The starting design is an antibody Fv modelled against a largely helical surface of a TrmB family transcriptional regulator from Nocardia.

Target: MAFAEPEAKVLGALSTLDPSQALTARQLCRAIRLPENSIHRVLLRFSRTGLAMSTLQGPARWRCTDCGRLAITRPVYSDYVRTRP

Starting design: VH: EVQLQESGPSLVKPSQTLSLTCSVTGDSRDIGLYSWIRKFPGNKLEYMGYILDPDVTGYHPSLKSRISITRDTSKNQHYLQLSSVTTEDTATYYCANTWRDYWGEGTLVTVSA VL: DIVLTQSPATLSVTPGDSVSLSCRASQSIRVFLHWYQQKSHESPRLLIKYASQLVSGIPSRFSGSGSGTDFTLSINSVETEDFGMYFCQQTLKGIRTFGGGTKLEIK

Structure prediction before any mutation:
């Protein structure tokens, strides 16, 4: 699976946190400085593919799943990081 | 490219609050995850904590009662405050973006009467 | 709390020797183990991420292996520029933690 820059940044930010922490799309927008619409599209894609999940109560708060944590250890993710300064 | 620079006092008296600033310059389009790490005499490293968002921080359990990491996005600066310091807090303090392995040069802070 | 134990504390070698540095975790950290180098008067530098992935720009004489609790950093044919401190770091759970370090020094 190849990651585009928005996907890699969202997954990176979520995977950094303690497993009990979760972020809103607005917090992600501030942290990785991408348009909120792009972040929402990524989060929905990750929900469908099992890389992230959201809370059911209040504003949606997103966290990385175990599958998402494994994805960041794979060469395809590492290749993205390697090609950026 | 991103550059980080620590600044603050090099000498702090016991019981005072250590306050350091991390200034970030250059293109910071990467993830805004910033960390504070210190190296003690004897070459031991301690990850003190991180800030990702004003409401999202994580701290070393042994420091939770005395540490605060904050940021000012308009100045592109991150701040470390460590209260009630003792001589055991003498260390070189680094700010870093560990996502991309960017580190400041570090600043030595000596805690001494 | 995950404790990382590095051994040996000090390793004295002659340039050209091949060496292995050990890092052991108190509980499984899968592959969430990274290796840093810190030379005198420099900031730490990431060498290996996720146990075995060599960071771009790091010489190929460095390699990493292991998973779970036992990890190894190997340096094939040590060069004079390699002397300094080496730290492992885990990022699986809680606040990230460093091992106690191994000092690589000239014999």
């Amino acid at each position: 699976m190849a990651f585009a820059e928005p996907e890699a940044k969202v997954l990176g930010a979520l995977s950094t946190l303690d497993p009990s922490q979760a972020l809103t799309a607005r917090q992600l927008c501030r942290a990785i400085r991408l348009p909120e619409n792009s972040i929402h599209r990524v989060l929905l894609r990750f929900s469908r593919t099992g890389l992230a999940m959201s809370t059911l109560q209040g504003p949606a708060r997103w966290r990385c799943t175990d599958c998402g944590r494994l994805a960041i250890t794979r060469p395809v993710y590492s290749d993205y990081v390697r090609t950026r300064p | 490219e991103v550059q980080l620079q620590e600044s603050g006092p090099s000498l702090v008296k016991p019981s005072q609050t250590l306050s350091l600033t991390c200034s970030v310059t250059g293109d910071s389009r990467d993830i805004g995850l910033y960390s504070w790490i210190r190296k003690f005499p004897g070459n031991k490293l301690e990850y003190m904590g991180y800030i990702l968002d004003p409401d999202v921080t994580g701290y070393h359990p042994s420091l939770k009662s005395r540490i605060s990491i904050t940021r000012d996005t308009s100045k592109n600066q991150h701040y470390l405050q460590l209260s009630s310091v003792t001589t055991e807090d003498t260390a070189t303090y680094y700010c870093a973006n560990t996502w991309r392995d960017y580190w400041g040069e570090g600043t030595l802070v000596t805690v001494s009467a | 709390d995950i404790v990382l134990t590095q051994s040996p504390a000090t390793l004295s070698v002659t340039p050209g020797d091949s060496v292995s540095l050990s890092c052991r975790a108190s509980q499984s950290i899968r592959v969430f183990l990274h290796w840093y180098q810190q030379k005198s008067h420099e900031s730490p530098r990431l060498l290996i991420k996720y146990a075995s992935q060599l960071v771009s720009g790091i010489p190929s004489r460095f390699s990493g292996s292991g998973s779970g609790t036992d990890f190894t950093l190997s340096i094939n044919s040590v060069e004079t520029e390699d002397f300094g401190m080496y730290f492992c770091q885990q990022t699986l759970k809680g606040i990230r933690t460093f091992g106690g370090g191994t000092k690589l020094e000239i014999k």

All structures and outcomes here are computed predictions, untested by experiment. Numbering is sequential along each chain; binder residues carry VH or VL, and unprefixed residues are the target's.

VH Ile31 lies against Lys9, Gly12, Ala13 and Ile32, and VH Trp99 against Gly12 and Tyr77. VH Tyr50 hydrogen-bonds to Gln21, while VH Asp53 pairs with Arg30. VL Phe32 and VL Tyr50 meet the helix bearing Arg69, Ile72 and Thr73.

Modelling suggests that with VL Arg30Met + VL Tyr50Asn, the binder loses much of its affinity. The CDR-L1 arginine only grazes Asp66 and Leu70, whereas the CDR-L2 tyrosine covers Ile72 and Thr73. The mutant cannot be placed reliably; losing the ring is the likelier cause, though neither edit is isolated.

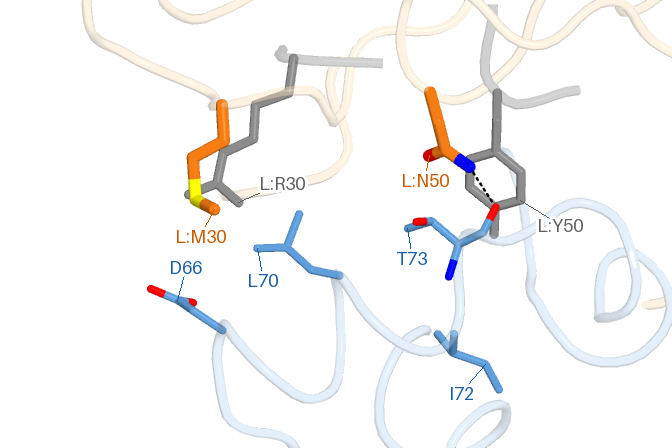
VL Tyr50Asn and VL Arg30Met near Asp66, Leu70, Ile72 and Thr73, with old side chains gray, new ones orange and target residues blue. Throughout, dashed lines are the polar contacts of just the one model drawn; a bond that most other predictions lack is treated as absent in the text.

If VH Arg29Trp + VH Trp99Ala goes ahead, the starting design is predicted to remain much the better binder. The CDR-H1 arginine bonds to Lys9 through its backbone, which another residue could supply. Alanine in CDR-H3, however, can hardly span Gly12 and Tyr77 as tryptophan does, perhaps explaining why no convincing complex emerges.

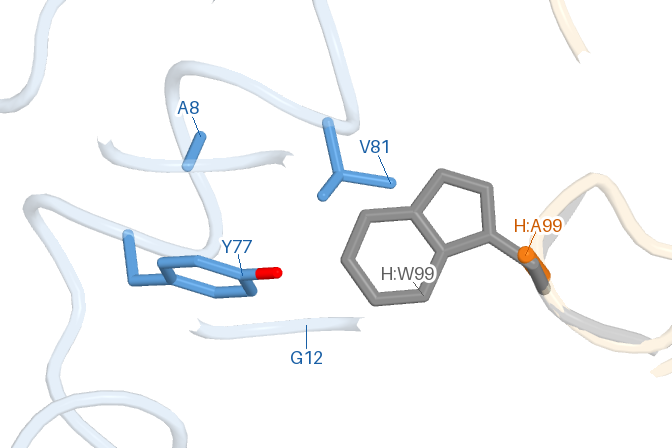
VH Trp99Ala overlaid on the earlier pose, near Ala8, Gly12, Tyr77 and Val81.

The binder is altered by VH Tyr102Asn + VL Thr91Asp, and its predicted grip tightens. In CDR-L3, aspartate keeps threonine's backbone bond to Arg69 and adds a salt bridge to Arg82. VH position 102 makes no lasting contact either way, so charge pairing is a plausible but unisolated cause. Elsewhere, VH Trp99 gains contacts with Ala13 and Thr83, while CDR-H1 loses backbone bonds to Lys9 and Ala31. Both edits carry forward.

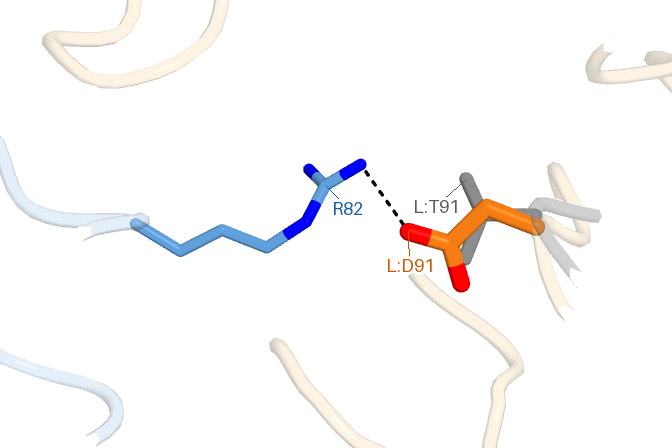
VL Thr91Asp beside Arg82.

After VH Thr98Tyr + VH Arg100His, computed affinity is lower than for the best design so far. In CDR-H3, threonine merely brushes Arg82, whereas tyrosine reaches Gly12, Ser15 and Thr16. Histidine gives up arginine's faint contact with the target's tail, and backbone bonds to Arg82 and Thr83 disappear elsewhere. The new contacts apparently fail to repay these losses.

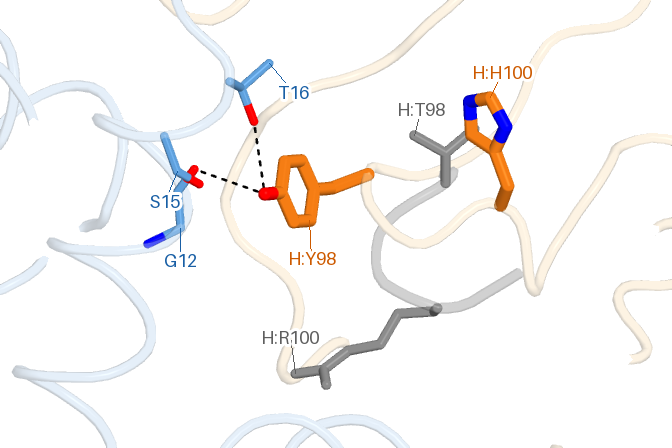
VH Thr98Tyr and VH Arg100His with Gly12, Ser15 and Thr16, the old binder overlaid on the new pose.

For VH Trp99Tyr + VL Arg30Tyr, we'd expect far weaker binding. The tryptophan now rests against Gly12, Ala13 and Val81, its backbone bonded to Arg82 and Thr83, while the arginine has no stable partner. The mutant's placement is uncertain; a smaller ring may fill the tryptophan's space poorly.

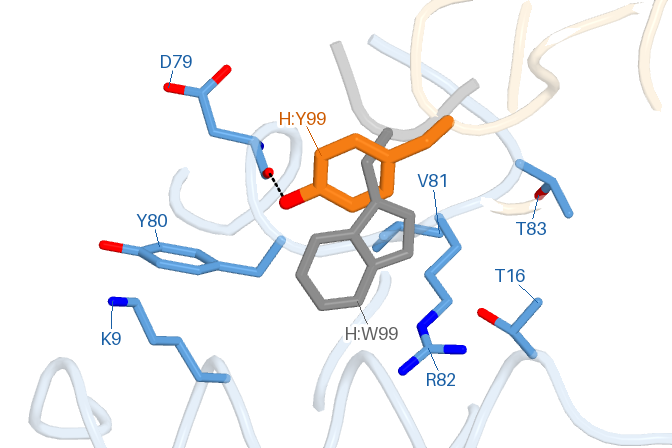
VH Trp99Tyr near Lys9, Thr16, Val81, Arg82 and Thr83.

Looking at VH Asp55Phe + VH Trp99Glu, the predicted verdict is about neutral. The binder, however, sits differently. Phenylalanine in CDR-H2 trades a salt bridge with Arg30 for nonpolar contact with Met1, Phe3, Leu51 and Ala71, and glutamate lies against Asp66. This says little about replacing tryptophan at the original site, and neither edit is kept.

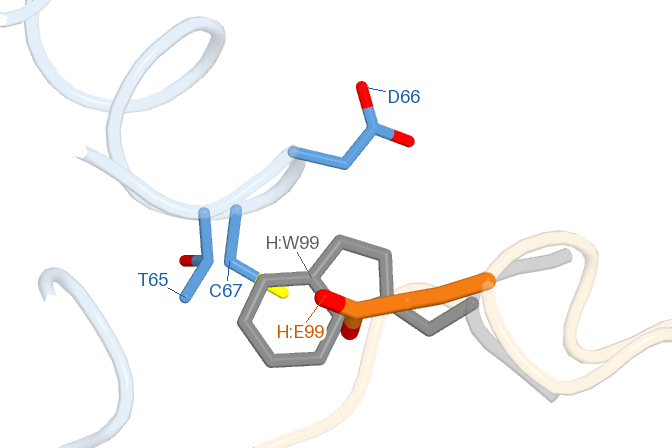
VH Trp99Glu near Thr65, Asp66 and Cys67, the old binder overlaid on the new pose.

Modelling suggests that VH Ile31Arg + VH Thr98Gln costs a great deal of affinity. The CDR-H1 isoleucine nestles against Lys9, Ile32 and Arg33, where arginine would put positive charge between basic residues. Repulsion could explain the lack of a settled pose, although the CDR-H3 edit near Arg82 may contribute.

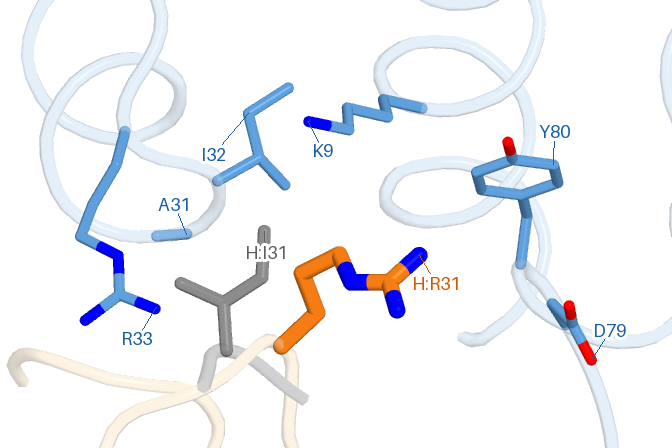
VH Ile31Arg near Lys9, Ile32, Arg33 and Tyr80.

If VH Trp99Thr is made alone, the best design so far is expected to bind far better than the mutant. No dependable pose remains. A short, branched side chain probably cannot replace the broad indole against Gly12, Ala13 and Val81, especially as glycine leaves room for a large partner.

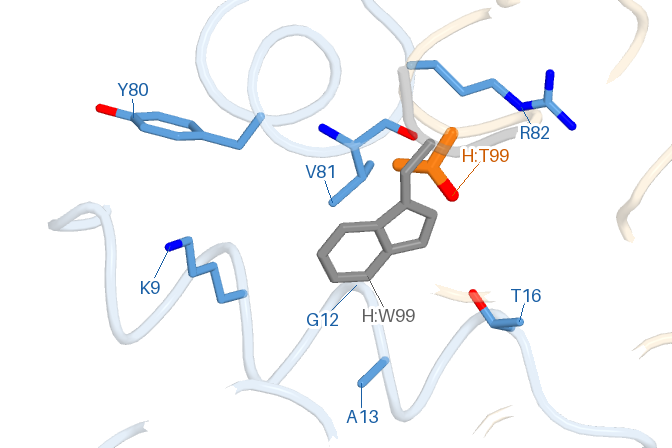
VH Trp99Thr overlaid on the earlier pose, near Gly12, Ala13, Val81 and Arg82.

The binder takes VH Arg29Pro + VL Phe32Ile, and its modelled grip loosens sharply. Proline may distort the CDR-H1 backbone, which now bonds to Arg33, while isoleucine removes the CDR-L1 ring lying on Arg69 and Thr73. Either could leave the mutant without a clear binding mode.

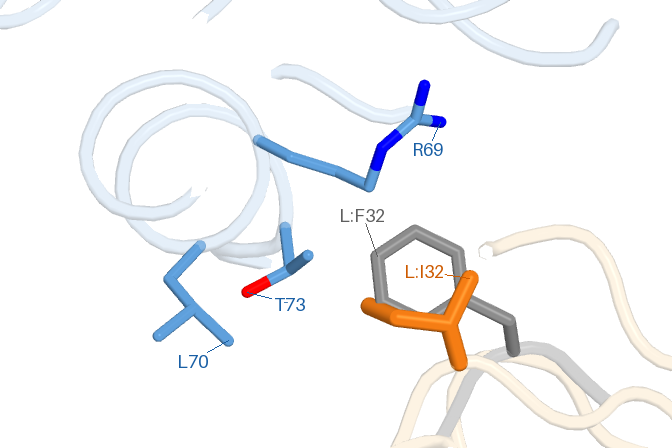
VL Phe32Ile near Arg69, Leu70 and Thr73.

After VL Tyr50Leu, predicted affinity is far lower. The tyrosine now spreads over Thr73, Ser78 and Arg82, and with leucine the complex is poorly defined. Hydrophobicity alone seems insufficient on this polar patch, which may suit a flat ring with a hydroxyl.

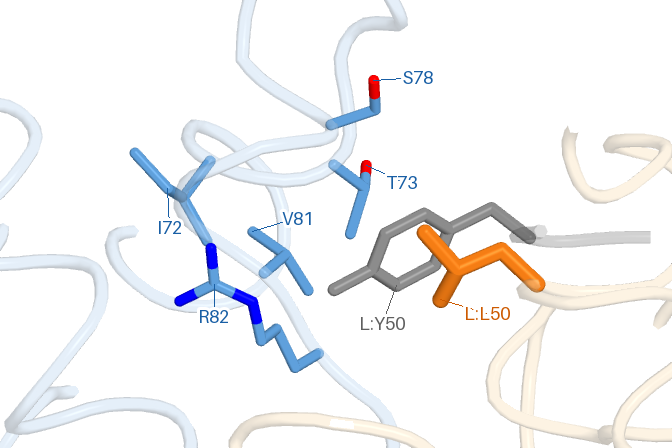
VL Tyr50Leu near Thr73, Ser78 and Arg82.

For VL Phe32Ile alone, we'd expect much weaker binding. Losing the ring against Arg69 and Thr73 is enough to unsettle the model, without the earlier proline. An aromatic face can lie along an arginine in a way that isoleucine presumably cannot.

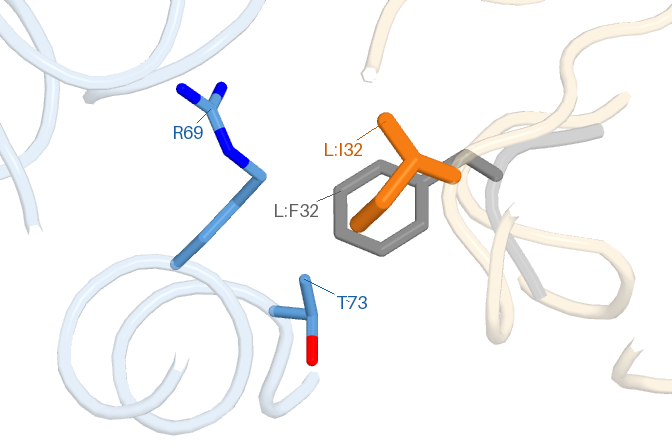
VL Phe32Ile beside Arg69 and Thr73.

For VH Tyr50Asp, the computed verdict is strongly unfavorable. This CDR-H2 tyrosine hydrogen-bonds to Gln21 and the backbone of Asp18. The mutant has no trustworthy placement, but aspartate is probably too short for those bonds and may repel Asp18.

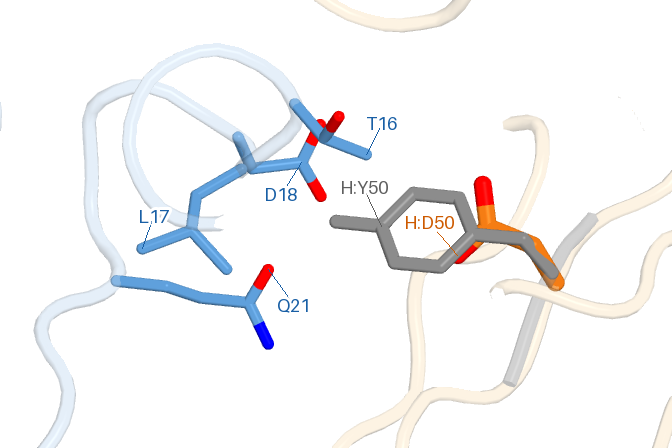
VH Tyr50Asp overlaid on the earlier pose, near Thr16, Leu17, Asp18 and Gln21.

Modelling suggests that upon VH Asp55Glu + VL Tyr50Val, affinity falls steeply. Glutamate preserves the charge that pairs with Arg30, whereas valine removes the ring over Thr73, Ser78 and Arg82. With no reliable structure to inspect, the earlier leucine result makes valine the main suspect.

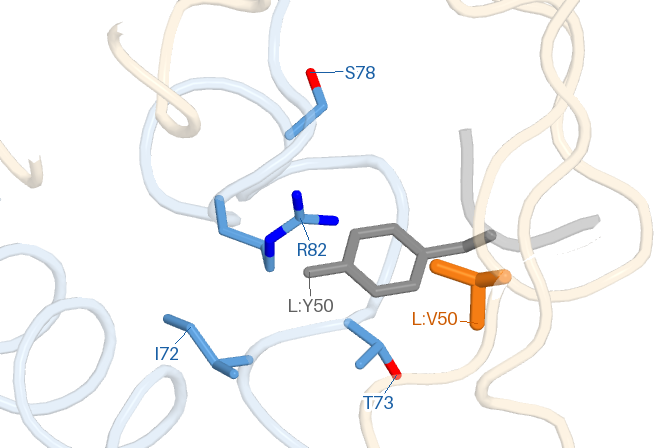
VL Tyr50Val near Ile72, Thr73, Ser78 and Arg82.

If VH Asp53Asn goes ahead, the best design so far is predicted to stay far ahead. Asparagine keeps roughly the shape of this CDR-H2 aspartate but cannot form its salt bridge with Arg30. The pose becomes uncertain, suggesting that the charge itself matters.

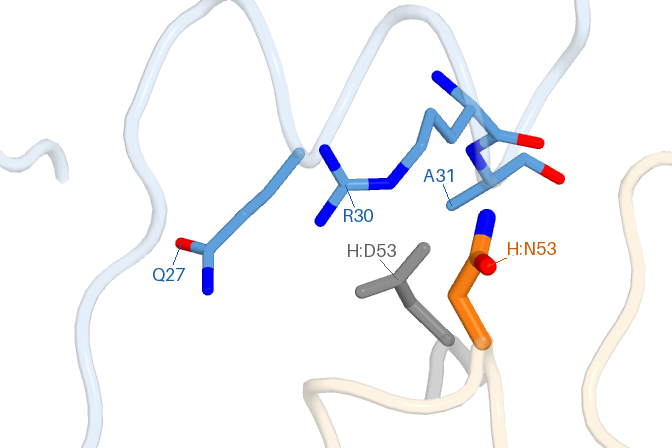
VH Asp53Asn overlaid on the earlier pose, near Gln27, Arg30 and Ala31.

The binder is altered by VH Val56Ala + VL Gly94Ser, and its predicted hold strengthens. In CDR-H2, valine's contact with Leu23 gives way to a light touch on Leu17, Gln21 and Leu23. In CDR-L3, glycine only skims Asp18 and Pro19, but serine settles against Leu17. Trimming one loop and filling out the other may improve the fit, although VH Tyr50 loses its bond to Asp18. Both edits carry forward, their shares unresolved.

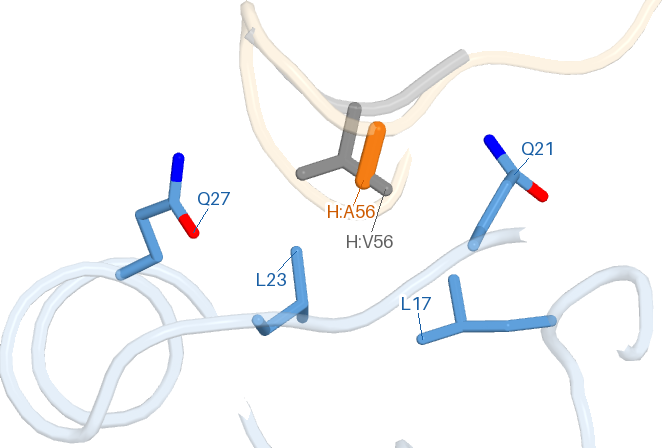
VH Val56Ala near Leu17, Gln21, Leu23 and Gln27.

After VL Tyr50Asn alone, expected affinity is far below that of the best design so far. The ring over Thr73, Ser78 and Arg82 is gone, and the model finds no firm placement. A small polar side chain seems no more adequate than an aliphatic one.

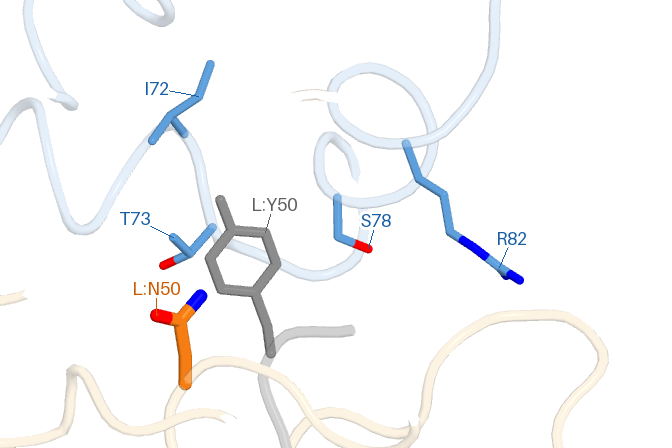
VL Tyr50Asn near Ile72, Thr73, Ser78 and Arg82.

For VH Arg100Met, we'd expect stronger binding. The CDR-H3 arginine bonds to the backbone of Tyr80, yet methionine has no consistent contact, so local contacts do not explain the gain. The pose shifts: VH Arg29 takes up bonding to Tyr80, VH Ser28 moves from Arg33 to Lys9, and VH Ile31 from Ile32 to Gly12. The edit is kept.

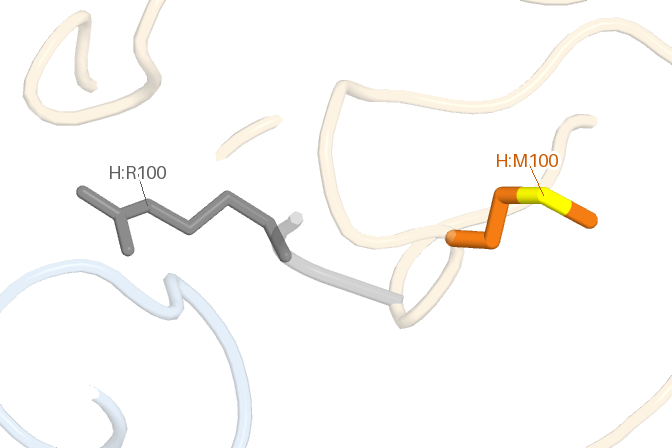
VH Arg100Met, the old binder overlaid on the new pose, with no target residue near enough to draw.

The overall best design combines VH Val56Ala + VH Arg100Met + VH Tyr102Asn + VL Thr91Asp + VL Gly94Ser. It is predicted to bind far better than the start, with a confidently modelled interface.

Final design: VH: EVQLQESGPSLVKPSQTLSLTCSVTGDSRDIGLYSWIRKFPGNKLEYMGYILDPDATGYHPSLKSRISITRDTSKNQHYLQLSSVTTEDTATYYCANTWMDNWGEGTLVTVSA VL: DIVLTQSPATLSVTPGDSVSLSCRASQSIRVFLHWYQQKSHESPRLLIKYASQLVSGIPSRFSGSGSGTDFTLSINSVETEDFGMYFCQQDLKSIRTFGGGTKLEIK

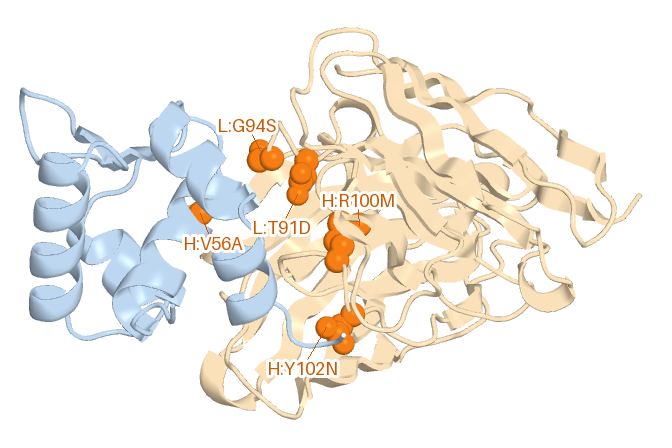
The whole final complex, target pale blue and binder pale orange, with side chains that differ from the start as orange spheres.

Against this target, the predictions favor broad aromatic side chains: VH Trp99 between Gly12, Thr16, Tyr77 and Val81, VH Tyr50 at Leu17 and Gln21, and VL Phe32 and VL Tyr50 around Thr73. They also favor acids facing arginines, most clearly VH Asp53 at Arg30, accompanied by VH Asp55. VL Asp91 belongs to a favorable pair of edits, though in the final pose VH Asp101 supplies the salt bridge to Arg82.

Near Leu17, small residues are favored together: VH Ala56 and VL Ser94, the latter ultimately hydrogen-bonding to Asp18 and Gln21. Methionine is preferred to arginine at VH position 100, apparently indirectly. The predictions argue against shrinking the aromatic residues, neutralizing VH Asp53 and, less certainly, placing positive charge at VH position 31.